# Designing a minibinder against the NUDIX pyrophosphatase YjhB

Our target was YjhB, an ADP-ribose pyrophosphatase of the NUDIX family from Caulobacteraceae.

Target sequence: MAPSPTRNWRERIEPFTRPTFHTLARMTRGMTLGVRGLAVDGEGRILLVRHTYLPDWWLPGGGVDRGESLHDALVREMREETGLVLTGPATLLSIHSNEAHFRGDHVAVYLIRDFETGPASQHGEIAETGWFAPDALPDALSRGSRARLREYLDGVPADLRW

Starting binder sequence: HSEEEEEREEEIEELKEEIEEIKEELKEAIKLLKALQDYMISVLINRIQYSRKQFKERMKELSVQIFLMKIAIILLILEIKEVKEELKEAKAQ

Co-folded model of the target and the binder:
């Protein structure tokens, strides 16, 4: 008896595989932008945050959403994570490739001098915030944040990498 | 060397070829599932680089795609079993 050529297993699996392949290709081909705020108060102290899901201290910030400028994202992230409300424009200090740690990622660092403080609004993701003197930075400061702070404090050219 | 014996031998060979085609598709589906899982781990490791909105949306989309791929893999495994039973019956005749 000749076998029937009507087996349709390819048609049965295609609805599951086709969307997945395209989604993964789109996601891995894309780039991301992030922003970090270097806020300096009147005493020269630096604002840092510690997230609930990571042990180290970081410069506050996060990803740039579709439809935002980088400065918009900075304003949003600073308010959400620290309650810091910018009262004037921040100054772009540097932009870094984060390719070695997160493919396609770039991080912009802004200096913030003009601000007011208020309540933070990001529930459950920020464990702690703090203002630190430059000579008393926490030992558990993330490498990228430490590098940017050293560049700023020492007045040297920023690295191209994060 | 009867016509019936040649038809049976052709059926057996066609079933063997189909099993190999399904196995190749299964291998590719498993590779895609691993790529999705590796990417999800990368998103988790790099949580701090995402906005809250980006992270939530990315994790939801990846979870759905991983689920869909697991279903595709199950369907391919079941198809291999079905064609193997047909091959076993064809050889026994």
């Amino acid at each position: 008896m000749a076998p029937s050529p009507t087996r349709n297993w390819r048609e049965r699996i295609e609805p599951f595989t086709r969307p997945t392949f395209h989604t993964l290709a789109r996601m891995t081909r894309g780039m991301t932008l992030g922003v970090r705020g270097l806020a300096v108060d009147g005493e020269g102290r630096i604002l840092l945050v510690r997230h609930t899901y990571l042990p180290d201290w970081w410069l506050p910030g996060g990803g740039v959403d579709r439809g935002e400028s980088l400065h918009d994202a900075l304003v949003r992230e600073m308010r959400e994570e620290t309650g810091l409300v910018l009262t004037g424009p921040a100054t772009l200090l540097s932009i870094h490739s984060n390719e070695a740690h997160f493919r396609g990622d770039h991080v912009a660092v802004y200096l913030i001098r003009d601000f007011e403080t208020g309540p933070a609004s990001q529930h459950g993701e920020i464990a702690e915030t703090g203002w630190f003197a430059p000579d008393a930075l926490p030992d558990a400061l993330s490498r990228g944040s430490r590098a940017r702070l050293r560049e700023y404090l020492d007045g040297v050219p920023a690295d191209l990498r994060w | 060397h009867s016509e019936e014996e040649e038809e049976r031998e052709e059926e057996i060979e066609e079933l063997k070829e189909e099993i190999e085609e399904i196995k190749e598709e299964l291998k590719e589906a498993i590779k895609l599932l691993k790529a999705l899982q590796d990417y999800m781990i990368s998103v988790l490791i790099n949580r701090i680089q995402y906005s809250r909105k980006q992270f939530k949306e990315r994790m939801k989309e990846l979870s759905v795609q991983i689920f869909l791929m697991k279903i595709a893999i199950i369907l391919l495994i079941l198809e291999i079993k079905e064609v193997k039973e047909e091959l076993k019956e064809a050889k026994a005749q």

Every structure here, and every verdict on binding, was computed by a model; nothing was measured.

## Along the target's first helices: Trp9, Arg12 and Thr20

The first mutant carried E18L + L32I, both on the binder's helix 1. Once this pair was introduced, the binder became, by prediction, a tighter binder. Glu18 had hydrogen-bonded to the target's Trp9; Leu18 packed against Trp9 and Arg7 instead. At position 32, leucine had rested on the target's Thr20 and Phe21, while isoleucine rested on Thr20 and Leu24. Nearby, the binder's Tyr39 lost its hydrogen bond to the backbone of Met27, so the rearrangement was not all profit. A plausible reason for the gain is that leucine gave the large aromatic Trp9 a greasy partner, but the two changes came together and neither can claim the credit. This pair became the template.

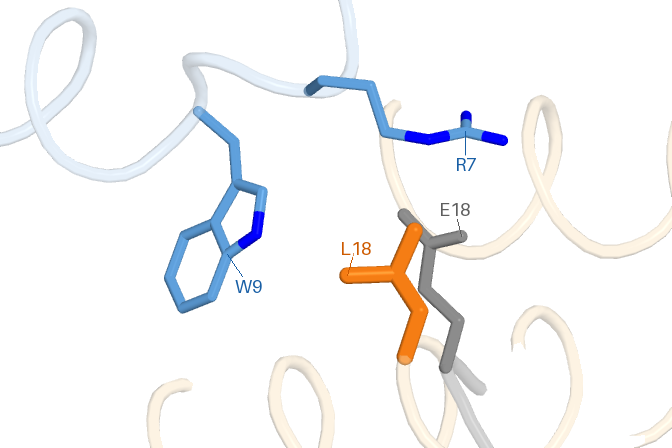
Close-up of E18L with the target's Arg7 and Trp9; the old side chain is gray, the new one orange and the target's residues blue. Here and below, any dashes link polar atoms that lie close in one sampled model; the text counts only contacts that most of the models share.

Next came E79F + E86L, both on helix 2. Predicted binding of the target after this pair deteriorated, and by a large margin. In the template, Glu79 lay against the target's Trp9 and formed a salt bridge with Arg12, while Glu86 formed one with Arg7. The model could not place the mutant confidently, so there were no new contacts to interpret. What we can say is that both changes removed a negative charge that had faced an arginine, which probably hurt. The template stayed as it was.

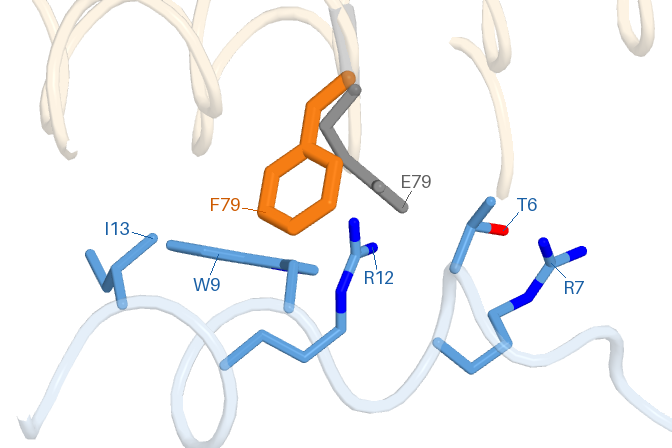
Close-up of E79F, laid onto the earlier design's pose, with the target's Thr6, Arg7, Trp9, Arg12 and Ile13.

The following mutant combined I32L + R58F + E79A. Predicted binding was what we examined for this variant, and the result was a loss relative to the template. Leu32, on helix 1, now packed on the target's Phe21 rather than on Thr20 and Leu24. On helix 2, Arg58 had sat against the target's Arg26, like charge beside like charge, but Phe58 found no lasting partner. Ala79 only grazed Thr6 and Trp9, and the salt bridge to Arg12 was gone. Losing that charge pair is the likeliest cause, though the set does not isolate it. We kept the template.

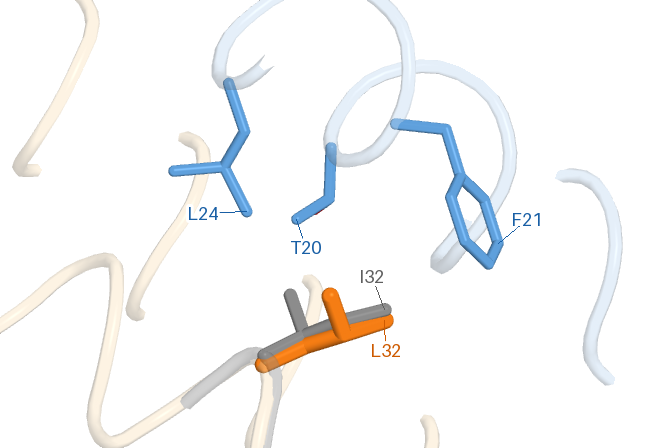
Close-up of I32L with the target's Thr20, Phe21 and Leu24.

## The Pro19 to Thr23 stretch and neighboring Phe16

Q65H was a single change in the middle of helix 2. Its likely effect was that binding got stronger, according to the model. Gln65 had packed on the target's Pro19 and Thr20, with hydrogen bonds to the backbone of Pro19 and to Thr23. His65 packed on Pro19, Thr20 and Thr23, and hydrogen-bonded to both threonines. Histidine suits a mixed surface like this, probably because its ring can pack and still hydrogen-bond. Elsewhere, Tyr39 recovered its bond to the backbone of Met27, while Ile32 loosened from Thr20 and Leu24. With only one change made, the predicted gain belongs to Q65H, and it joined the template.

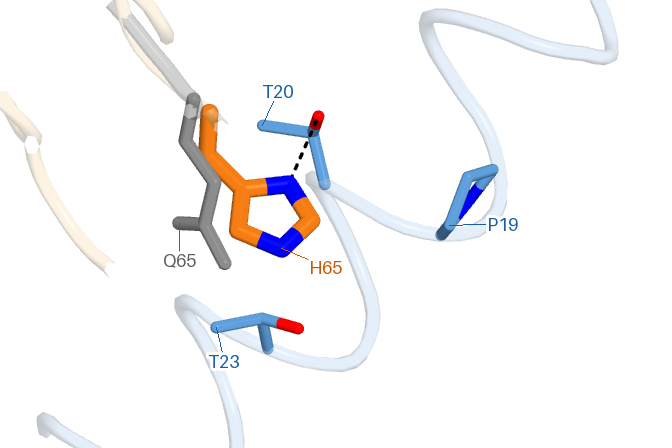
Close-up of Q65H with the target's Pro19, Thr20 and Thr23.

We then looked at L15Y + I32L + L68D. Once these were introduced, the binder became a tighter one in the predictions. Leu15, on helix 1, had no steady contact with the target; Tyr15 packed on Pro3. Ile32 had been making only light contact, and Leu32 settled on Thr20 and Phe21. On helix 2, residue 68 stayed against the target's Phe16 whether it was leucine or aspartate. The new contacts at 15 and 32 offer a reasonable explanation, since both put more nonpolar surface against the target. The contacts do not show what the aspartate contributed, and no change can be credited alone. All three were carried forward.

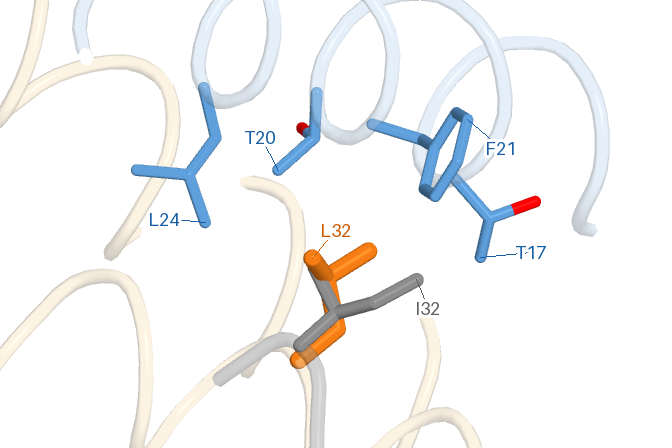
Close-up of I32L with the target's Thr17, Thr20, Phe21 and Leu24.

## The loop end and the outer edges: Phe102, Pro3 and Glu125

The next mutant was E14A + I48V + Y50L. Predicted binding of the target after these changes remained comparable. Glu14, on helix 1, had just brushed the target's Met1, whereas Ala14 packed on Pro3. Val48, near the end of that helix, kept everything isoleucine had: packing on His51, Leu54 and Trp58, and a hydrogen bond from its own backbone to Arg36. In the loop between the helices, Leu50 packed on Phe102 just as tyrosine had. Gln49 also picked up hydrogen bonds to Arg36 and Asp105. The replacements were mostly nonpolar for nonpolar, which fits the flat result. The template did not change.

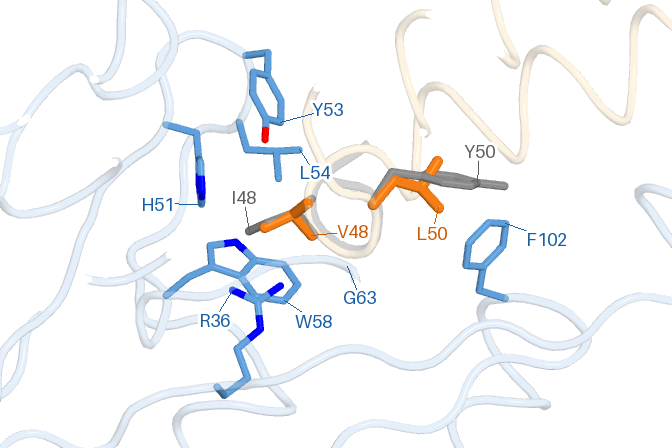
Close-up of I48V and Y50L with the target's Arg36, His51, Tyr53, Leu54, Trp58, Gly63 and Phe102.

Y15W returned to the position facing Pro3. Predicted binding was again the question for this variant, and the answer was parity with the template. Trp15 packed on the target's Pro3 as Tyr15 had, and the binder's Glu11 gained contact with Met1. One aromatic ring had replaced another against a proline, so a similar outcome makes sense. Tyr15 stayed in the template.

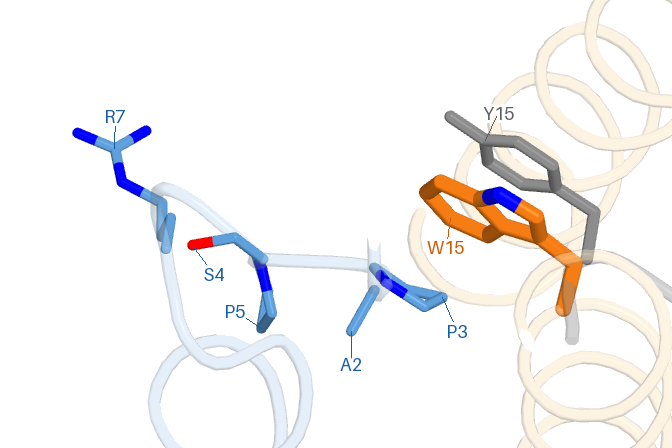
Close-up of Y15W with the target's Ala2, Pro3, Ser4, Pro5 and Arg7.

R52K came at the start of helix 2. The likely effect was that binding got neither stronger nor weaker. Arg52 had formed salt bridges with the target's Glu80 and Glu125 and packed on His123; Lys52 made only faint contact with Glu125. On contacts alone we might have expected a penalty, and they do not explain why none was predicted. The positive charge was at least preserved. Arg52 remained in the template.

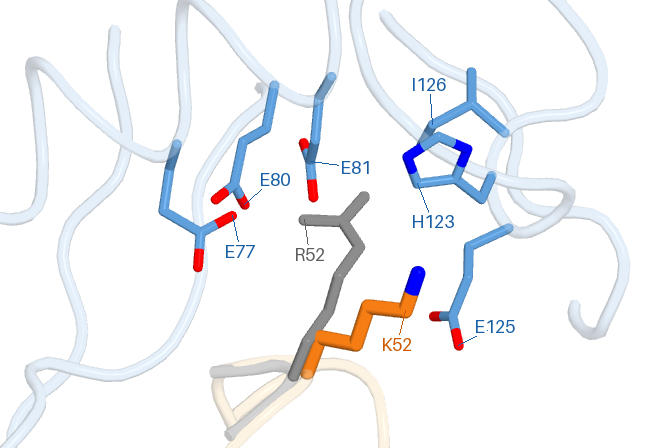
Close-up of R52K with the target's Glu77, Glu80, Glu81, His123, Glu125 and Ile126.

Q49F sat at the end of helix 1. Once it was introduced, the binder became neither a tighter nor a weaker one, as far as the model could tell. Gln49 had packed on the target's Phe102; Phe49 spread over Trp58, Asn98, His101, Phe102 and Trp162. The hydrogen bond between its backbone and that of Gly63 survived. Arg52, meanwhile, lost its packing on Glu125. So a broad aromatic contact appeared without a predicted benefit, and the contacts do not tell us why. Gln49 was kept.

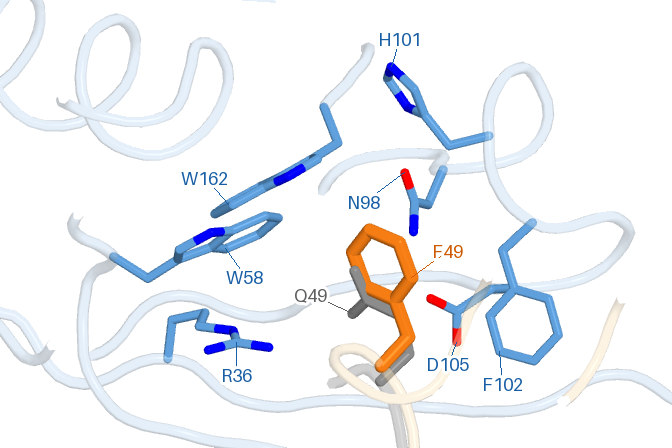
Close-up of Q49F with the target's Arg36, Trp58, Asn98, His101, Phe102, Asp105 and Trp162.

## Helix 2 from Glu125 back to Ile13

The next mutant took R52Y + L62Y + H65S, all on helix 2. Predicted binding after these changes deteriorated. Tyr52 kept contact with the target's His123 but lost the salt bridges to Glu80 and Glu125. Leu62 had packed on Met27, while Tyr62 held nothing steadily. Ser65 touched only Thr20, giving up histidine's packing on Pro19 and Thr23 and its hydrogen bonds to the threonines. Serine's small size probably cost contact there, but three changes were made at once and the loss cannot be assigned to one. The template held.

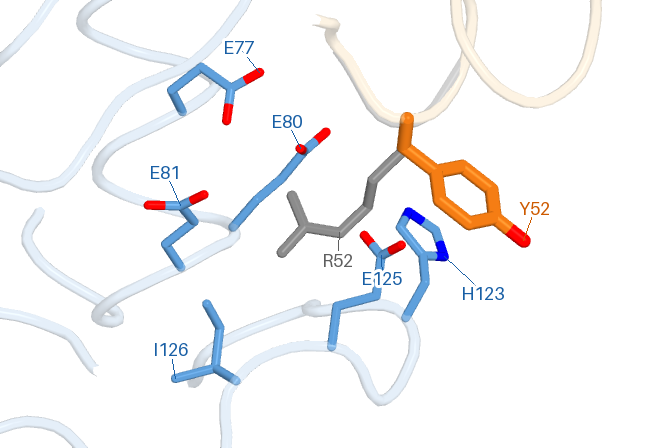
Close-up of R52Y with the target's Glu77, Glu80, Glu81, His123, Glu125 and Ile126.

L75R was a single change further along helix 2. Predicted binding to the target was examined for this variant, and the result was a loss relative to the template. Leu75 had packed on the target's Ile13. Arg75 still did, and added packing on Phe16 and a hydrogen bond to the backbone of Arg12. More contacts, then, but a worse prediction. One likely reason is that the change put a positive charge close to the target's own Arg12, in a place where a nonpolar side chain had been. Leu75 stayed.

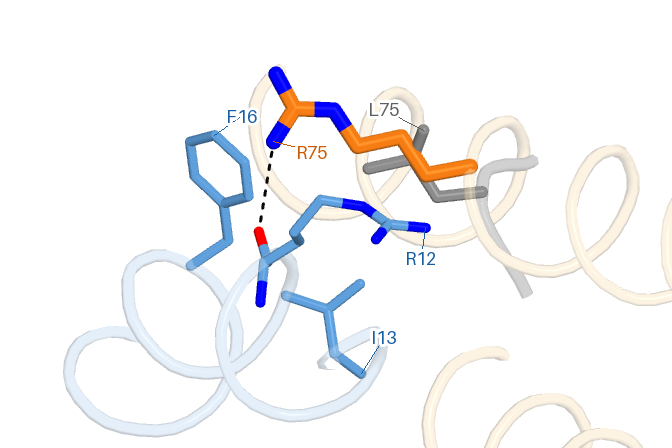
Close-up of L75R with the target's Arg12, Ile13 and Phe16.

I22Q took us back to helix 1. Its likely effect was that binding got neither stronger nor weaker. Both isoleucine and glutamine packed on the target's Trp9. Around them, Leu18 gained contact with Pro5, and Glu21 packed on Arg10. Glutamine is polar but uncharged and of similar bulk, which may be why it was tolerated against the tryptophan. The template kept Ile22.

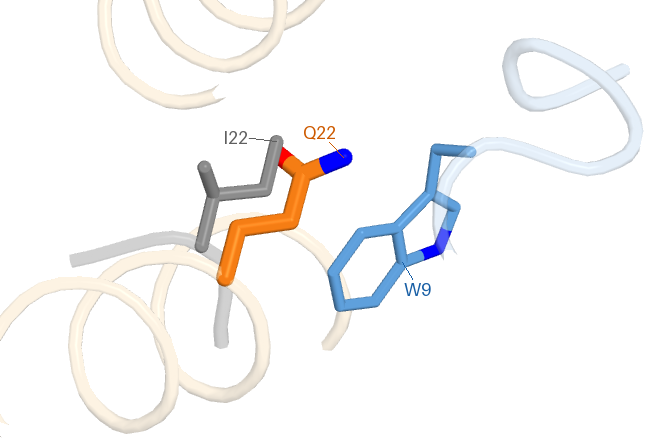
Close-up of I22Q with the target's Trp9.

Y50L tested the loop change on its own. Once it was introduced, the binder was predicted to be neither tighter nor weaker. Leu50 packed on the target's Phe102, as Tyr50 had. Next door, Gln49 exchanged its backbone-to-backbone hydrogen bond with Gly63 for a hydrogen bond to Arg36. A nonpolar side chain seemed to serve Phe102 about as well as an aromatic one. Tyr50 was retained.

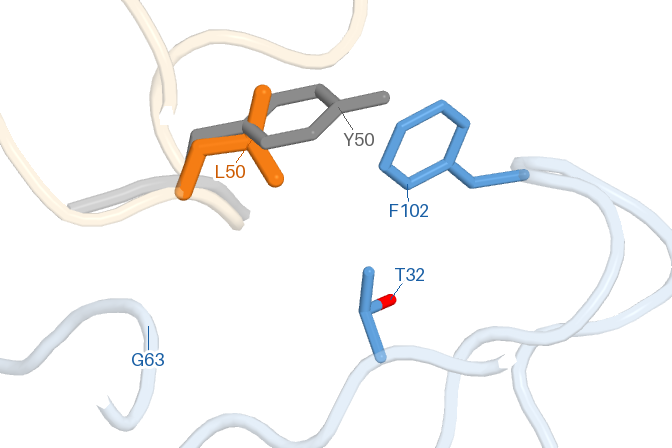
Close-up of Y50L with the target's Thr32, Gly63 and Phe102.

## The far end of helix 2 and the remaining rim

K91E lay near the binder's C-terminus. Predicted binding of the target after this change remained comparable. Neither lysine nor glutamate had steady contact with the target, so even a full reversal of charge had little to act on. The template was unchanged.

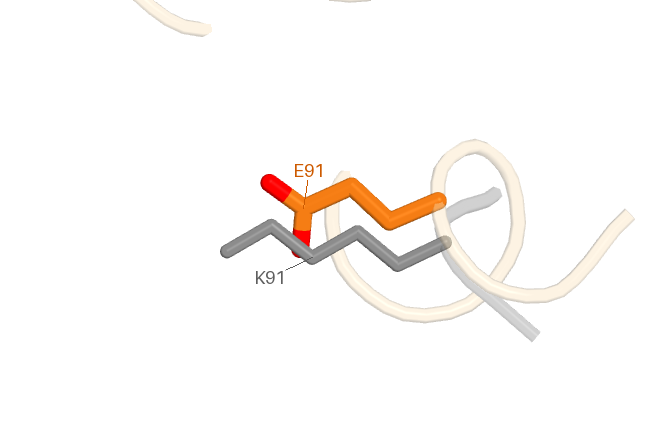
Close-up of K91E, where no target residue is close enough to be drawn.

Then came R58W + M69L + E86V, spread along helix 2. Predicted binding was what we examined for this variant, and the result was a loss relative to the template, a large one. Trp58 packed on the target's Met27, as Arg58 had. Met69 had covered Thr17 and Thr20, but Leu69 covered only Thr17. Glu86 had formed a salt bridge with Arg7; Val86 had no steady contact. Gln54 also lost its hydrogen bond to the backbone of Val64. The missing charge opposite Arg7 is a reasonable suspect, but the changes were not separated. The template stood.

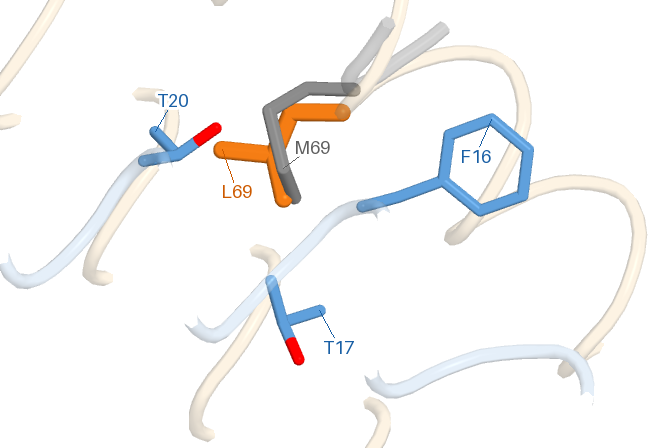
Close-up of M69L with the target's Phe16, Thr17 and Thr20.

R58I examined position 58 alone. The likely effect was that binding got neither stronger nor weaker. Arg58 had packed on the target's Met27, and Ile58 barely reached it. That contact was apparently worth little, at least when isoleucine took over. Arg58 stayed.

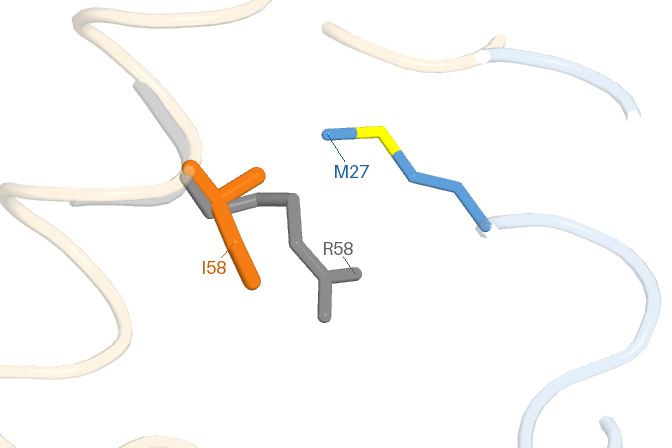
Close-up of R58I with the target's Met27.

E14D shortened an acidic side chain on helix 1. Once it was introduced, the binder became neither a tighter nor a weaker one in the predictions. Glu14 had only skimmed the target's Met1, and Asp14 did not reach it steadily. Arg52 also lost its packing on Glu125. With so little contact at 14 to begin with, a flat result is unsurprising. Glu14 was kept.

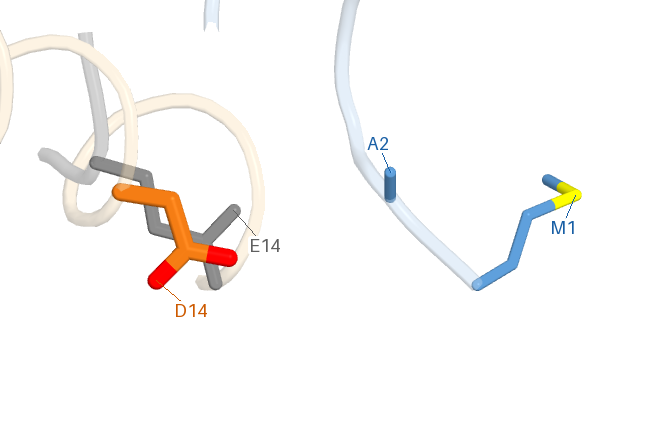
Close-up of E14D with the target's Met1 and Ala2.

The mutant after that was E25L + S51T + L76V. Predicted binding of the target deteriorated. Glu25, on helix 1, had packed on Trp9 and Ile13 and formed a salt bridge with Arg10. Leu25 packed on Trp9 and Arg10 without the charge pair, although the binder's Glu28 then bridged to Arg10. In the loop, Thr51 kept serine's hydrogen bond to Asp65. On helix 2, Val76 held Ile13 but lost Trp9. The charge lost at 25 and the shorter side chain at 76 could each have contributed; the set does not separate them. The template was kept.

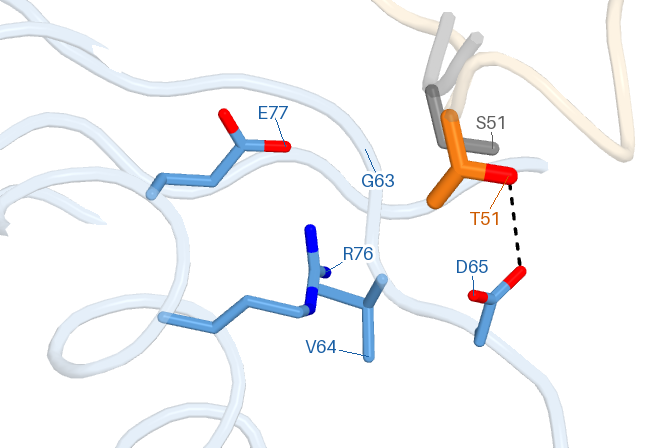
Close-up of S51T with the target's Gly63, Val64, Asp65, Arg76 and Glu77.

## The design that came through

The best design was therefore the template set by L15Y + I32L + L68D. It differed from the starting binder by L15Y, E18L, Q65H and L68D, since position 32 had returned to leucine. It was predicted to bind far better than the start.

Best binder sequence: HSEEEEEREEEIEEYKELIEEIKEELKEAIKLLKALQDYMISVLINRIQYSRKQFKERMKELSVHIFDMKIAIILLILEIKEVKEELKEAKAQ

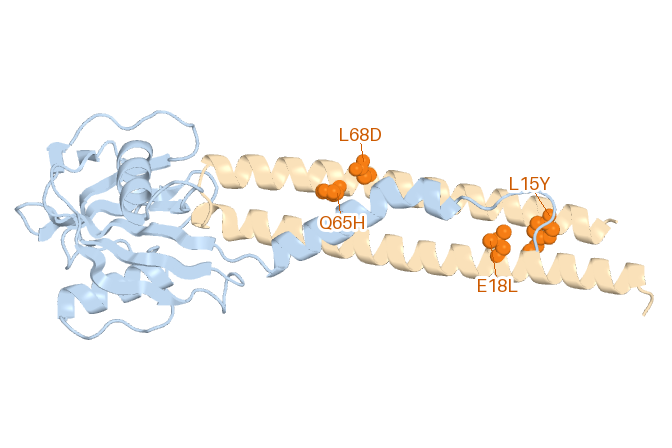
The whole final complex, with the target pale blue, the binder pale orange and the side chains that differ from the start as orange spheres.

## What this target wants from a binder

The predictions favored a binder that was greasy toward the target's Trp9, Ile13, Phe16 and Thr20, and acidic toward its arginines.

Position 65 gave the clearest positive lesson. Facing Pro19, Thr20 and Thr23, it favored histidine over glutamine, a side chain that both packs and hydrogen-bonds. Serine there appeared only in a weaker combination. Position 75, beside Ile13, favored leucine over arginine, a warning against adding positive charge near Arg12.

Other lessons are less certain because the changes came in groups. Leucine at 18, against Trp9, and an aromatic at 15, against Pro3, both arrived in improved sets, and tryptophan did as well as tyrosine at 15. Glutamates at 79 and 86 paired with Arg12 and Arg7, and every set that removed either one was predicted to be worse. Glu25, opposite Arg10, lost out to leucine in one mixed set. Keeping these acids is the cautious choice. Aspartate at 68 came in with an improved set, but its own effect remains unknown.

Several positions were forgiving. Isoleucine at 58, lysine at 52, glutamine at 22, phenylalanine at 49, leucine at 50 and aspartate at 14 all left predicted binding about level, as did a charge reversal at 91, away from the target. Phe49 and Arg75 share a caution: more contacts in a model did not guarantee a better prediction. For this target, the predictions favor matching the character of each patch over simply adding contact, and avoiding the loss of acids that face arginines.